# Editing a nanobody against a Rhizobiaceae MmcQ/YjbR protein

The nanobody covered a patch near the N-terminus of its target, an MmcQ/YjbR family DNA-binding protein from Rhizobiaceae. There the first helix, neighbouring strands and their loops formed a surface that mixed leucine-rich hydrophobic ground with polar side chains and exposed backbone.

Target sequence: MLLARLQRLAEDLPGVETGTSYGTPALKVAGKLFLRIKDAQTLVLMAPMDEKERLIEMAPGIYYETDHYKGWPALLVRAAAIDDAELRHRMAEAWRFKAPAKLRKLT

Starting nanobody: EVQLVESGGGLVQPGRSLTLSCAASGFTVSSYIMGWYRQAPGKQRELVAAIWGGVTFYADSVKGRFTISRDNAKNSIYLQMNSLRPEDTALYYCAANFRFGRREYYWGQGTQVTVSS

Modelled complex:
């Protein structure tokens, strides 16, 4: 179950809030979106542009973008293709990309 | 005040159907993760189905048989349970999850579902 998987993998991240962003599930930190559930198979993670481009090049079976996301610091992830260790790391990096400095210091 | 009130449980024969209802007050069901959990005697409470921002989630054991739904006008969620089996026997709870990384659940009182010949 994707929901239970995400809850387990995010348990150590401070200040994670549940929400929605225009009809889709969203995780936020200090009001800033860092993860969306696009559908049961697809996550959208915030990432700096250089990291996004590197990940898509290195692992296109896991990471990709559509035209909608070109030029945006967000990356599509195939949930069934990414293992838990890598997903935990990517979620933490997305959180760090959006979290204020005081919250990052708690990690 | 946050309240969750379940109804619709009962005793049914295997293969029959039930609909569980959960009426919520004190918050808006569309804004949070809403779920159905169940606990059988001697077992841990388990997530059965959840709904969040129009996306639904199901435990593998109930996929294809159970359907979660939400009625925003009635501020309620439902669990349609088809093809019931004896192993579905449990106390069923409605739950609201308000904060993700810091699990805060509000729970209803539960409604008993018993599937027996």
């Amino acid at each position: 179950m994707l929901l239970a998987r995400l809850q387990r993998l995010a348990e150590d991240l401070p200040g994670v809030e549940t929400g929605t962003s225009y009809g889709t599930p969203a995780l936020k930190v200090a009001g800033k979106l860092f993860l969306r559930i696009k559908d049961a198979q697809t996550l959208v993670l915030m990432a700096p542009m250089d990291e996004k481009e590197r990940l898509i090049e290195m692992a296109p079976g896991i990471y990709y973008e559509t035209d909608h996301y070109k030029g945006w610091p967000a990356l599509l992830v195939r949930a069934a293709a990414i293992d838990d260790a890598e997903l935990r790391h990517r979620m933490a990096e997305a959180w760090r990309f959006k979290a204020p400095a005081k919250l990052r210091k708690l990690t | 005040e946050v309240q969750l009130v379940e109804s619709g449980g009962g005793l049914v024969q295997p293969g029959r159907s039930l609909t569980l209802s959960c009426a919520a007050s004190g918050f808006t069901v569309s804004s949070y993760i809403m779920g159905w959990y169940r606990q059988a005697p001697g077992k841990q409470r388990e997530l059965v189905a959840a709904i969040w921002g129009g996306v639904t989630f199901y435990a593998d054991s109930v996929k294809g048989r159970f359907t979660i739904s939400r009625d925003n006008a009635k501020n309620s969620i439902y669990l349609q349970m088809n093809s019931l089996r004896p192993e579905d026997t449990a106390l069923y709870y409605c739950a609201a999850n308000f904060r993700f990384g810091r699990r805060e659940y509000y729970w209803g009182q539960g409604t008993q579902v018993t599937v027996s010949s």

Numbering runs sequentially along each chain, without an antibody scheme. All structures were computed, and each change in binding reflects how a structure prediction model rated that variant's interface, with nothing measured.

At the start, the binder's CDR2 laid Trp52 across target Leu3 and the strands, Val55 against target Pro25, and Phe57 over the target's N-terminus. In CDR3, Phe100 sat between helix and strands, while Tyr105 hydrogen-bonded to target Gln7. Ile33 in CDR1 met target Leu3 and Thr18, and framework Leu47 met target Met1. A script chose the edits, and each step was built on and compared with the parent, the best design up to that point.

## Step 1: p.Val55Ile + p.Gly101Pro + p.Arg103Trp

The p.Val55Ile + p.Gly101Pro + p.Arg103Trp variant was predicted to bind more weakly than the parent. Val55 had rested on target Pro25, while Gly101 and Arg103 in CDR3 had only grazed the region of the target helix. The model could not place the variant reliably. Proline may have restricted the loop, or the larger side chains may have crowded it, but no edit could be singled out.

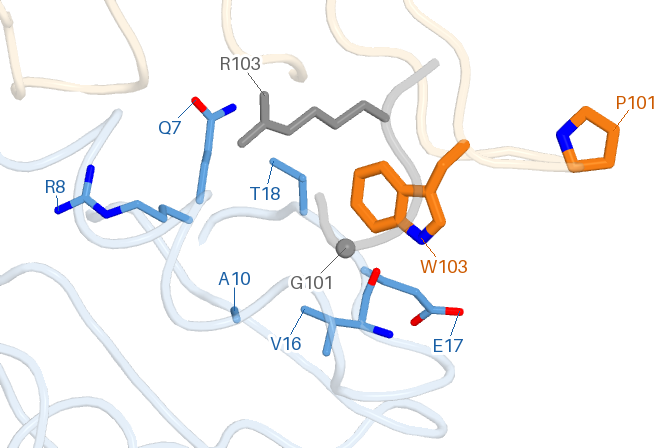
The p.Arg103Trp and p.Gly101Pro edits overlaid on the parent's pose, with old side chains gray, new ones orange, and target residues including Gln7, Arg8 and Ala10 blue. Here and below, any dashes link polar atoms that lie close in one sampled model; the discussion ignores those that don't recur across predictions.

## Step 2: p.Phe100Ser

With p.Phe100Ser, the nanobody was less likely to bind, by the model. The CDR3 ring had contacted target Leu3, Leu6, Gln7 and Ala10 on the helix, along with Val16, Thr18 and Leu27 beside it. No dependable complex emerged, but small, polar serine probably left this largely hydrophobic hollow unfilled.

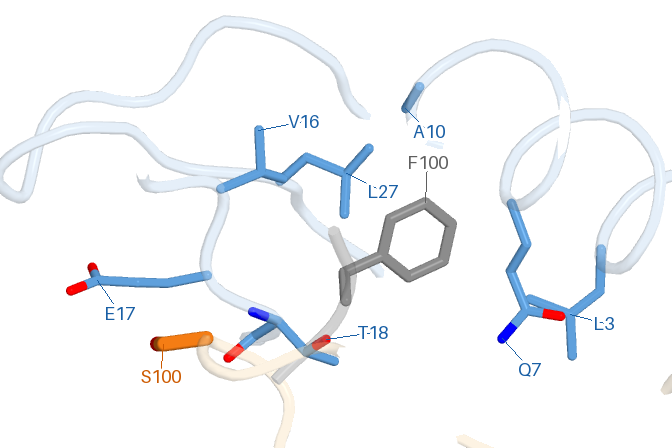
The p.Phe100Ser edit overlaid on the parent's pose, near target Leu3, Gln7, Thr18 and Leu27.

## Step 3: p.Tyr58Ile + p.Phe100Tyr + p.Gly101Tyr

Predicted binding weakened with p.Tyr58Ile + p.Phe100Tyr + p.Gly101Tyr. Tyr58 in CDR2 had only brushed target Met1, and binder Gly101 was also peripheral, whereas Phe100 was central. The new contacts were uncertain. Burying a tyrosine hydroxyl among the target's leucines could have been costly, although the accompanying edits may have mattered as much.

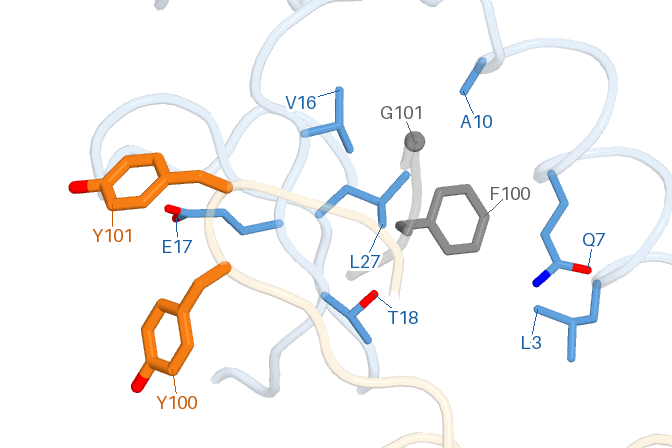
The p.Phe100Tyr and p.Gly101Tyr edits overlaid on the parent's pose, with target Gln7, Ala10, Val16 and Leu27.

## Step 4: p.Trp52Ser + p.Phe57Val + p.Arg99Ser

The model rated p.Trp52Ser + p.Phe57Val + p.Arg99Ser less likely to bind. Trp52 had covered target Leu3, Thr18, Pro25, Ala26, Leu27 and Ile37 and hydrogen-bonded to the Gly19 backbone. Binder Phe57 had covered target Met1 through Leu3, while Arg99 in CDR3 scarcely reached target Thr18. The variant's position was unresolved, and the loss of both CDR2 rings was a plausible cause.

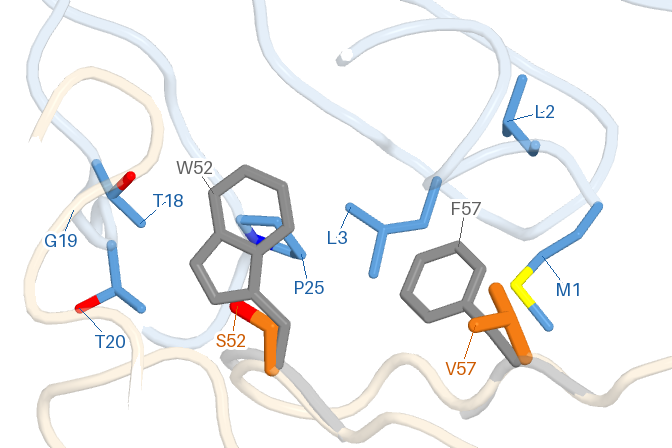
The p.Trp52Ser and p.Phe57Val edits overlaid on the parent's pose, with target Met1, Leu3, Gly19 and Pro25.

## Step 5: p.Phe57Leu

On its own, p.Phe57Leu was predicted to weaken binding. The CDR2 ring had lain against target Met1, Leu2 and Leu3, and the leucine variant could not be positioned with confidence. Hydrophobic character alone apparently did not satisfy this site.

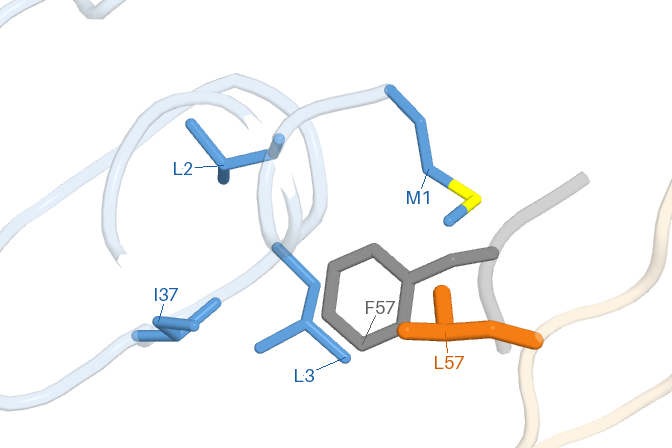
The p.Phe57Leu edit beside target Met1, Leu2, Leu3 and Ile37.

## Step 6: p.Phe100Leu

The p.Phe100Leu edit lowered the modelled likelihood of binding. Leucine kept the position nonpolar, but probably lacked the reach and flat face with which phenylalanine had spanned target Leu6, Ala10 and Leu27. Its own contacts could not be established.

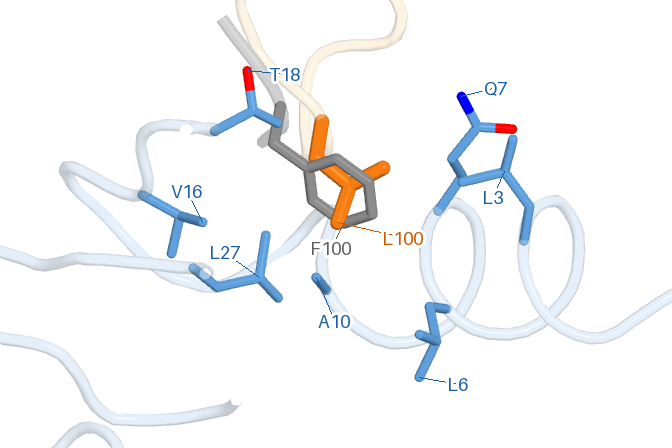
The p.Phe100Leu edit among target Leu3, Leu6, Ala10 and Leu27.

## Step 7: p.Phe100Val

The p.Phe100Val variant was expected to bind more weakly. Valine is shorter still and branches next to the backbone, so it seemed poorly shaped to bridge the target's helix and strands as the ring had. The model gave no trustworthy arrangement to confirm this.

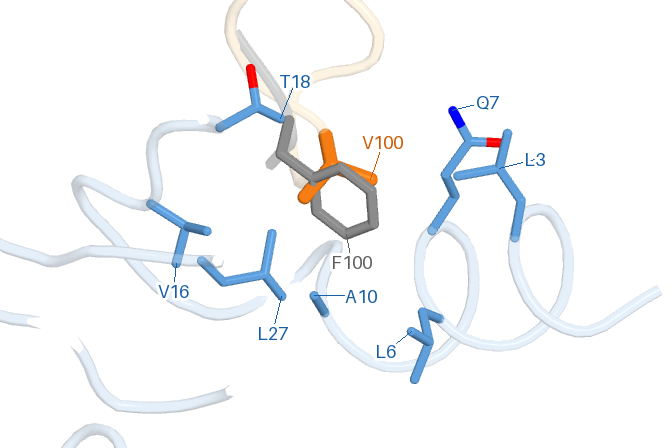
The p.Phe100Val edit among target Leu6, Gln7, Val16 and Leu27.

## Step 8: p.Ile33Thr

After p.Ile33Thr, binding was less likely, by the model. This CDR1 isoleucine had leaned on target Leu3 and Thr18, both also contacted by binder Trp52 and Phe100. The new geometry was uncertain, but a smaller, more polar side chain may have loosened that shared cluster.

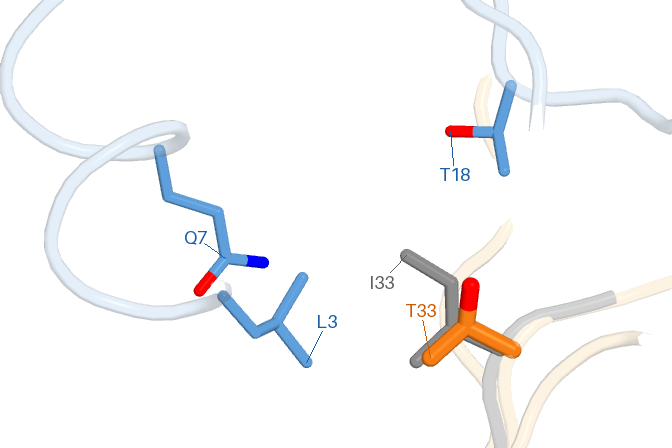
The p.Ile33Thr edit overlaid on the parent's pose, with target Leu3, Gln7 and Thr18.

## Step 9: p.Phe100Asn

Weaker binding was predicted for p.Phe100Asn, and the starting design remained the parent. Asparagine's amide needs hydrogen-bond partners, which the target leucines around the old ring could hardly supply. That explanation was an inference, since the variant had no reliable placement.

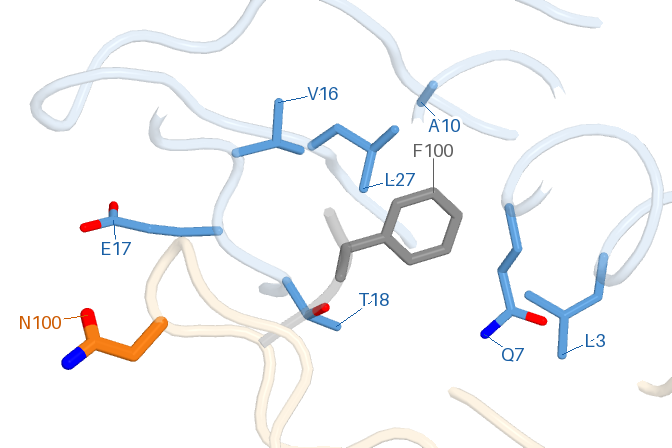
The p.Phe100Asn edit overlaid on the parent's pose, with target Leu3, Ala10, Thr18 and Leu27.

## Step 10: p.Arg99Ser

The p.Arg99Ser variant was predicted to bind more tightly and became the parent. Arginine had only skimmed target Thr18, and serine made no lasting contact, so the contacts did not explain the gain. A smaller residue might have helped CDR3 settle. The same edit had been part of step 4, which suggested that the CDR2 edits caused that loss.

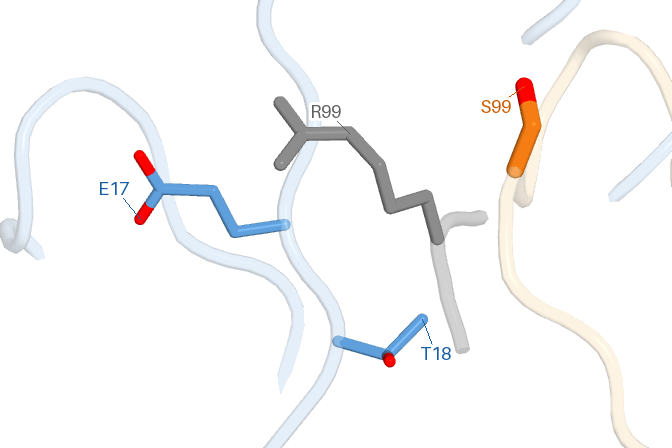
The p.Arg99Ser edit near target Glu17 and Thr18.

## Step 11: p.Val55Phe + p.Phe57Glu + p.Gly101Ser

Together, p.Val55Phe + p.Phe57Glu + p.Gly101Ser made binding more likely, by the model, and all were carried forward. Where valine had reached only target Pro25, Phe55 extended to target Ile37 and Ala40 as well. Phe57 had contacted target Met1, Leu3 and Ile37 in the parent. The glutamate replacing it lay along target Met1 and Leu2 and hydrogen-bonded to the backbone of Leu2 and Leu3. A carboxylate suits such a spot because the first turn of a helix exposes unpaired amide NH groups.

In CDR3, Ser101 turned glycine's faint contact with target Ala10 and Glu11 into closer packing and bonded to the target's Leu13 backbone. Each edit had a plausible benefit, but their contributions were not separated.

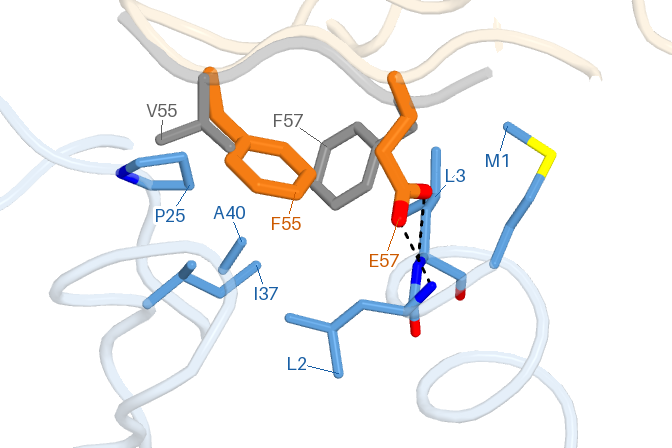
The p.Phe57Glu and p.Val55Phe edits with target Met1, Leu2, Leu3, Pro25, Ile37 and Ala40.

## Step 12: p.Phe55Pro + p.Arg103Glu + p.Tyr105Pro

Predicted binding fell sharply with p.Phe55Pro + p.Arg103Glu + p.Tyr105Pro. In the parent, Phe55 had covered target Pro25, Ile37 and Ala40, while binder Arg103 pressed against target Gln7 and binder Tyr105 hydrogen-bonded to it. The model found no convincing complex. Lost side-chain contacts and proline distortion of both loops were possible causes.

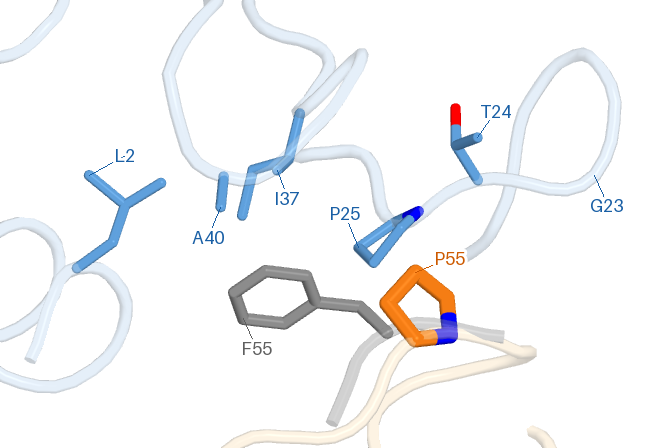
The p.Phe55Pro edit near target Leu2, Pro25, Ile37 and Ala40.

## Step 13: p.Phe100Leu

On the current parent, p.Phe100Leu was predicted to make binding far weaker. Leucine still met target Gln7, Thr18 and Leu27 but lost Leu6, Ala10 and Val16, supporting the idea that it filled only part of the hollow. Binder Asn97 and Arg103 also let go of target Gln7, and binder Ser101 traded its contact with target Glu11 for a bond to the Val16 backbone.

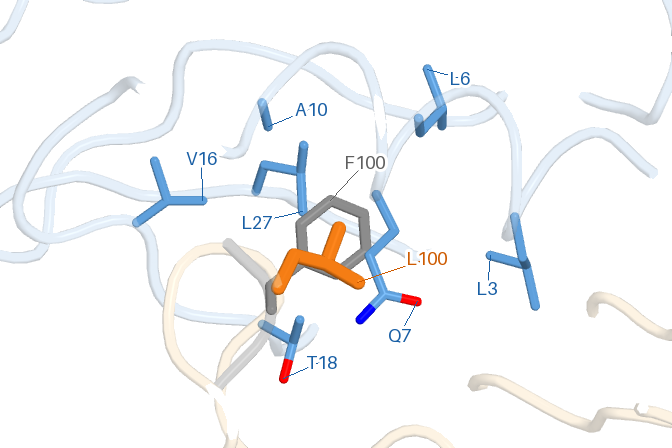
The p.Phe100Leu edit with target Leu6, Gln7, Ala10, Val16, Thr18 and Leu27.

## Step 14: p.Ser31Asp + p.Gly54Glu + p.Arg103Gly

The p.Ser31Asp + p.Gly54Glu + p.Arg103Gly combination left predicted binding essentially unchanged and was not kept. Position 31 in CDR1 stayed at the fringe of target Thr18. Glu54 in CDR2 turned a glancing contact with target Gly23 into a hydrogen bond between backbones, which did not use its carboxylate. Binder Gly103 retained little of arginine's contact with target Gln7, and binder Asn97 lost its bond there. These changes were either minor or offset one another.

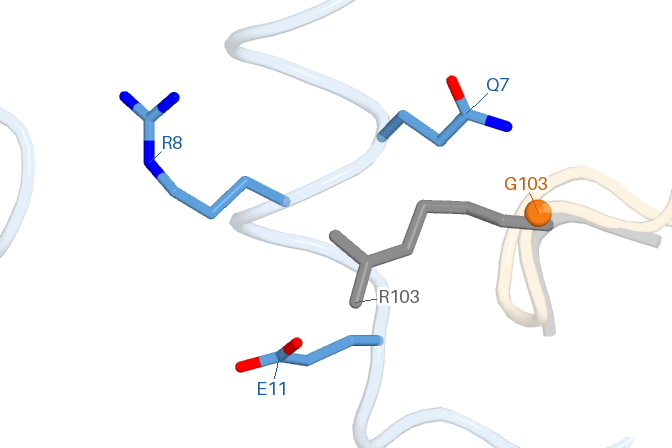
The p.Arg103Gly edit beside target Gln7, Arg8 and Glu11.

## Step 15: p.Ser101Phe

By the model, p.Ser101Phe was less likely to bind than the parent. The ring spread over target Glu11, Asp12, Leu13 and Pro14 but gave up serine's bond to the Leu13 backbone, and binder Asn97 lost its bond to target Gln7. The end of the helix seemed to favor a hydrogen-bond donor over added nonpolar surface.

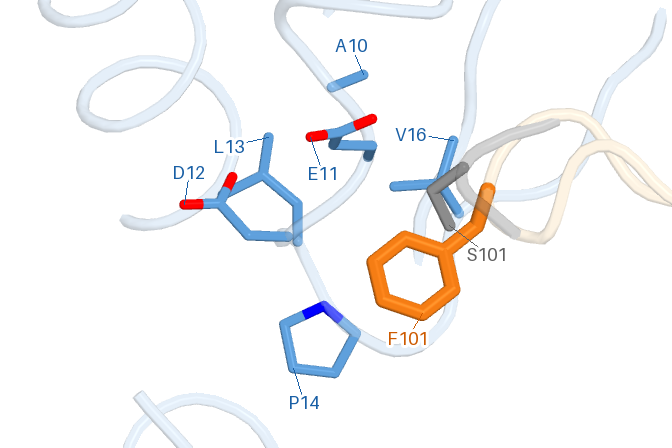
The p.Ser101Phe edit with target Glu11, Asp12, Leu13 and Pro14.

## Step 16: p.Ser101Lys

Tighter binding was predicted for p.Ser101Lys, which became the parent. Serine had bonded to the backbone of target Leu13, and lysine reached that of Glu11 too. Its ammonium group probably suited the free carbonyls at the helix's C-terminal end.

The rest of CDR3 shifted as well. Binder Phe98 gained hydrogen bonds from its backbone to target Thr18, and binder Arg102 settled against target Gln7 as Asn97 and Arg103 of the same loop lost their contacts there. Some of the gain may have come from this rearrangement.

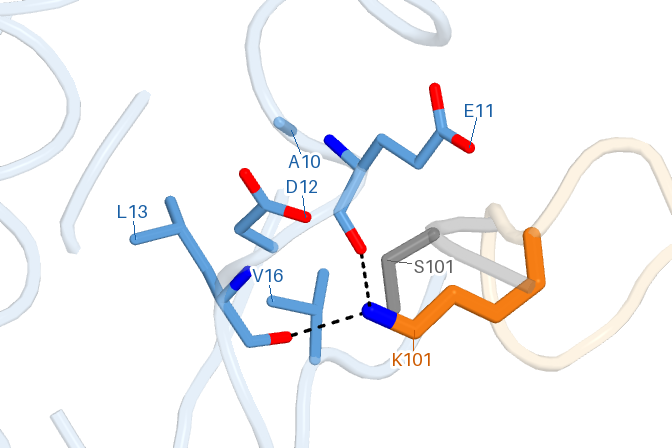
The p.Ser101Lys edit with target Ala10, Glu11, Asp12 and Leu13.

## Step 17: p.Trp52Asn

The p.Trp52Asn variant was far less likely to bind, by the model, and was discarded. The indole had stretched from target Leu3 across Thr18, Pro25 to Leu27, and Ile37, while bonding to the Gly19 backbone. No credible binding mode remained. Asparagine can donate a hydrogen bond, but presumably could not replace that broad surface.

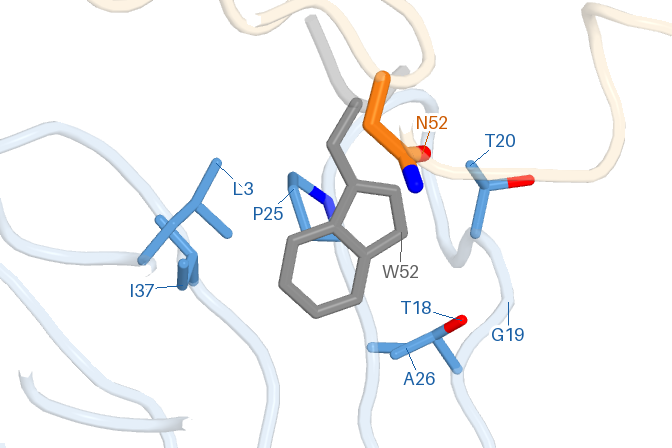
The p.Trp52Asn edit with target Leu3, Thr18, Gly19, Pro25 and Ile37.

## The resulting design: p.Val55Phe + p.Phe57Glu + p.Arg99Ser + p.Gly101Lys

The best design came from step 16. It was predicted to bind far more tightly than the starting nanobody, and its interface was modelled with confidence.

Final nanobody: EVQLVESGGGLVQPGRSLTLSCAASGFTVSSYIMGWYRQAPGKQRELVAAIWGGFTEYADSVKGRFTISRDNAKNSIYLQMNSLRPEDTALYYCAANFSFKRREYYWGQGTQVTVSS

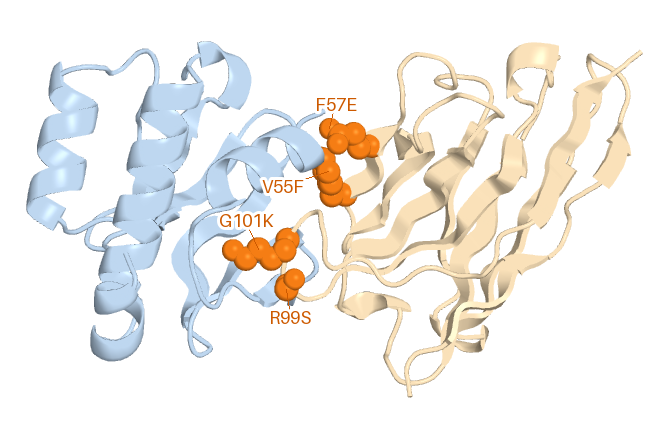
The whole final complex, with the target pale blue, the binder pale orange, and side chains that differ from the start as orange spheres.

## What this target wants from a binder

The predictions favored an aromatic core, with binder Trp52 across the target's strands and binder Phe100 between helix and strands. Hydrophobic Ile33 of the binder supported both at target Leu3 and Thr18.

Around that core, the favored design matched the exposed backbone at each end of the target helix. Binder Glu57 accepted hydrogen bonds where the helix began, and binder Lys101 donated them where it ended. Binder Phe55 widened the coverage near target Pro25, though it and Glu57 were introduced only as part of a group. At binder position 99, serine was preferred to arginine despite making no stable contact.

The predictions argued against shrinking either core aromatic or making it polar, and against threonine at binder position 33, leucine at 57 and phenylalanine at 101. Prolines in CDR2 and CDR3 also accompanied weaker predicted binding, although they were tried only alongside other edits.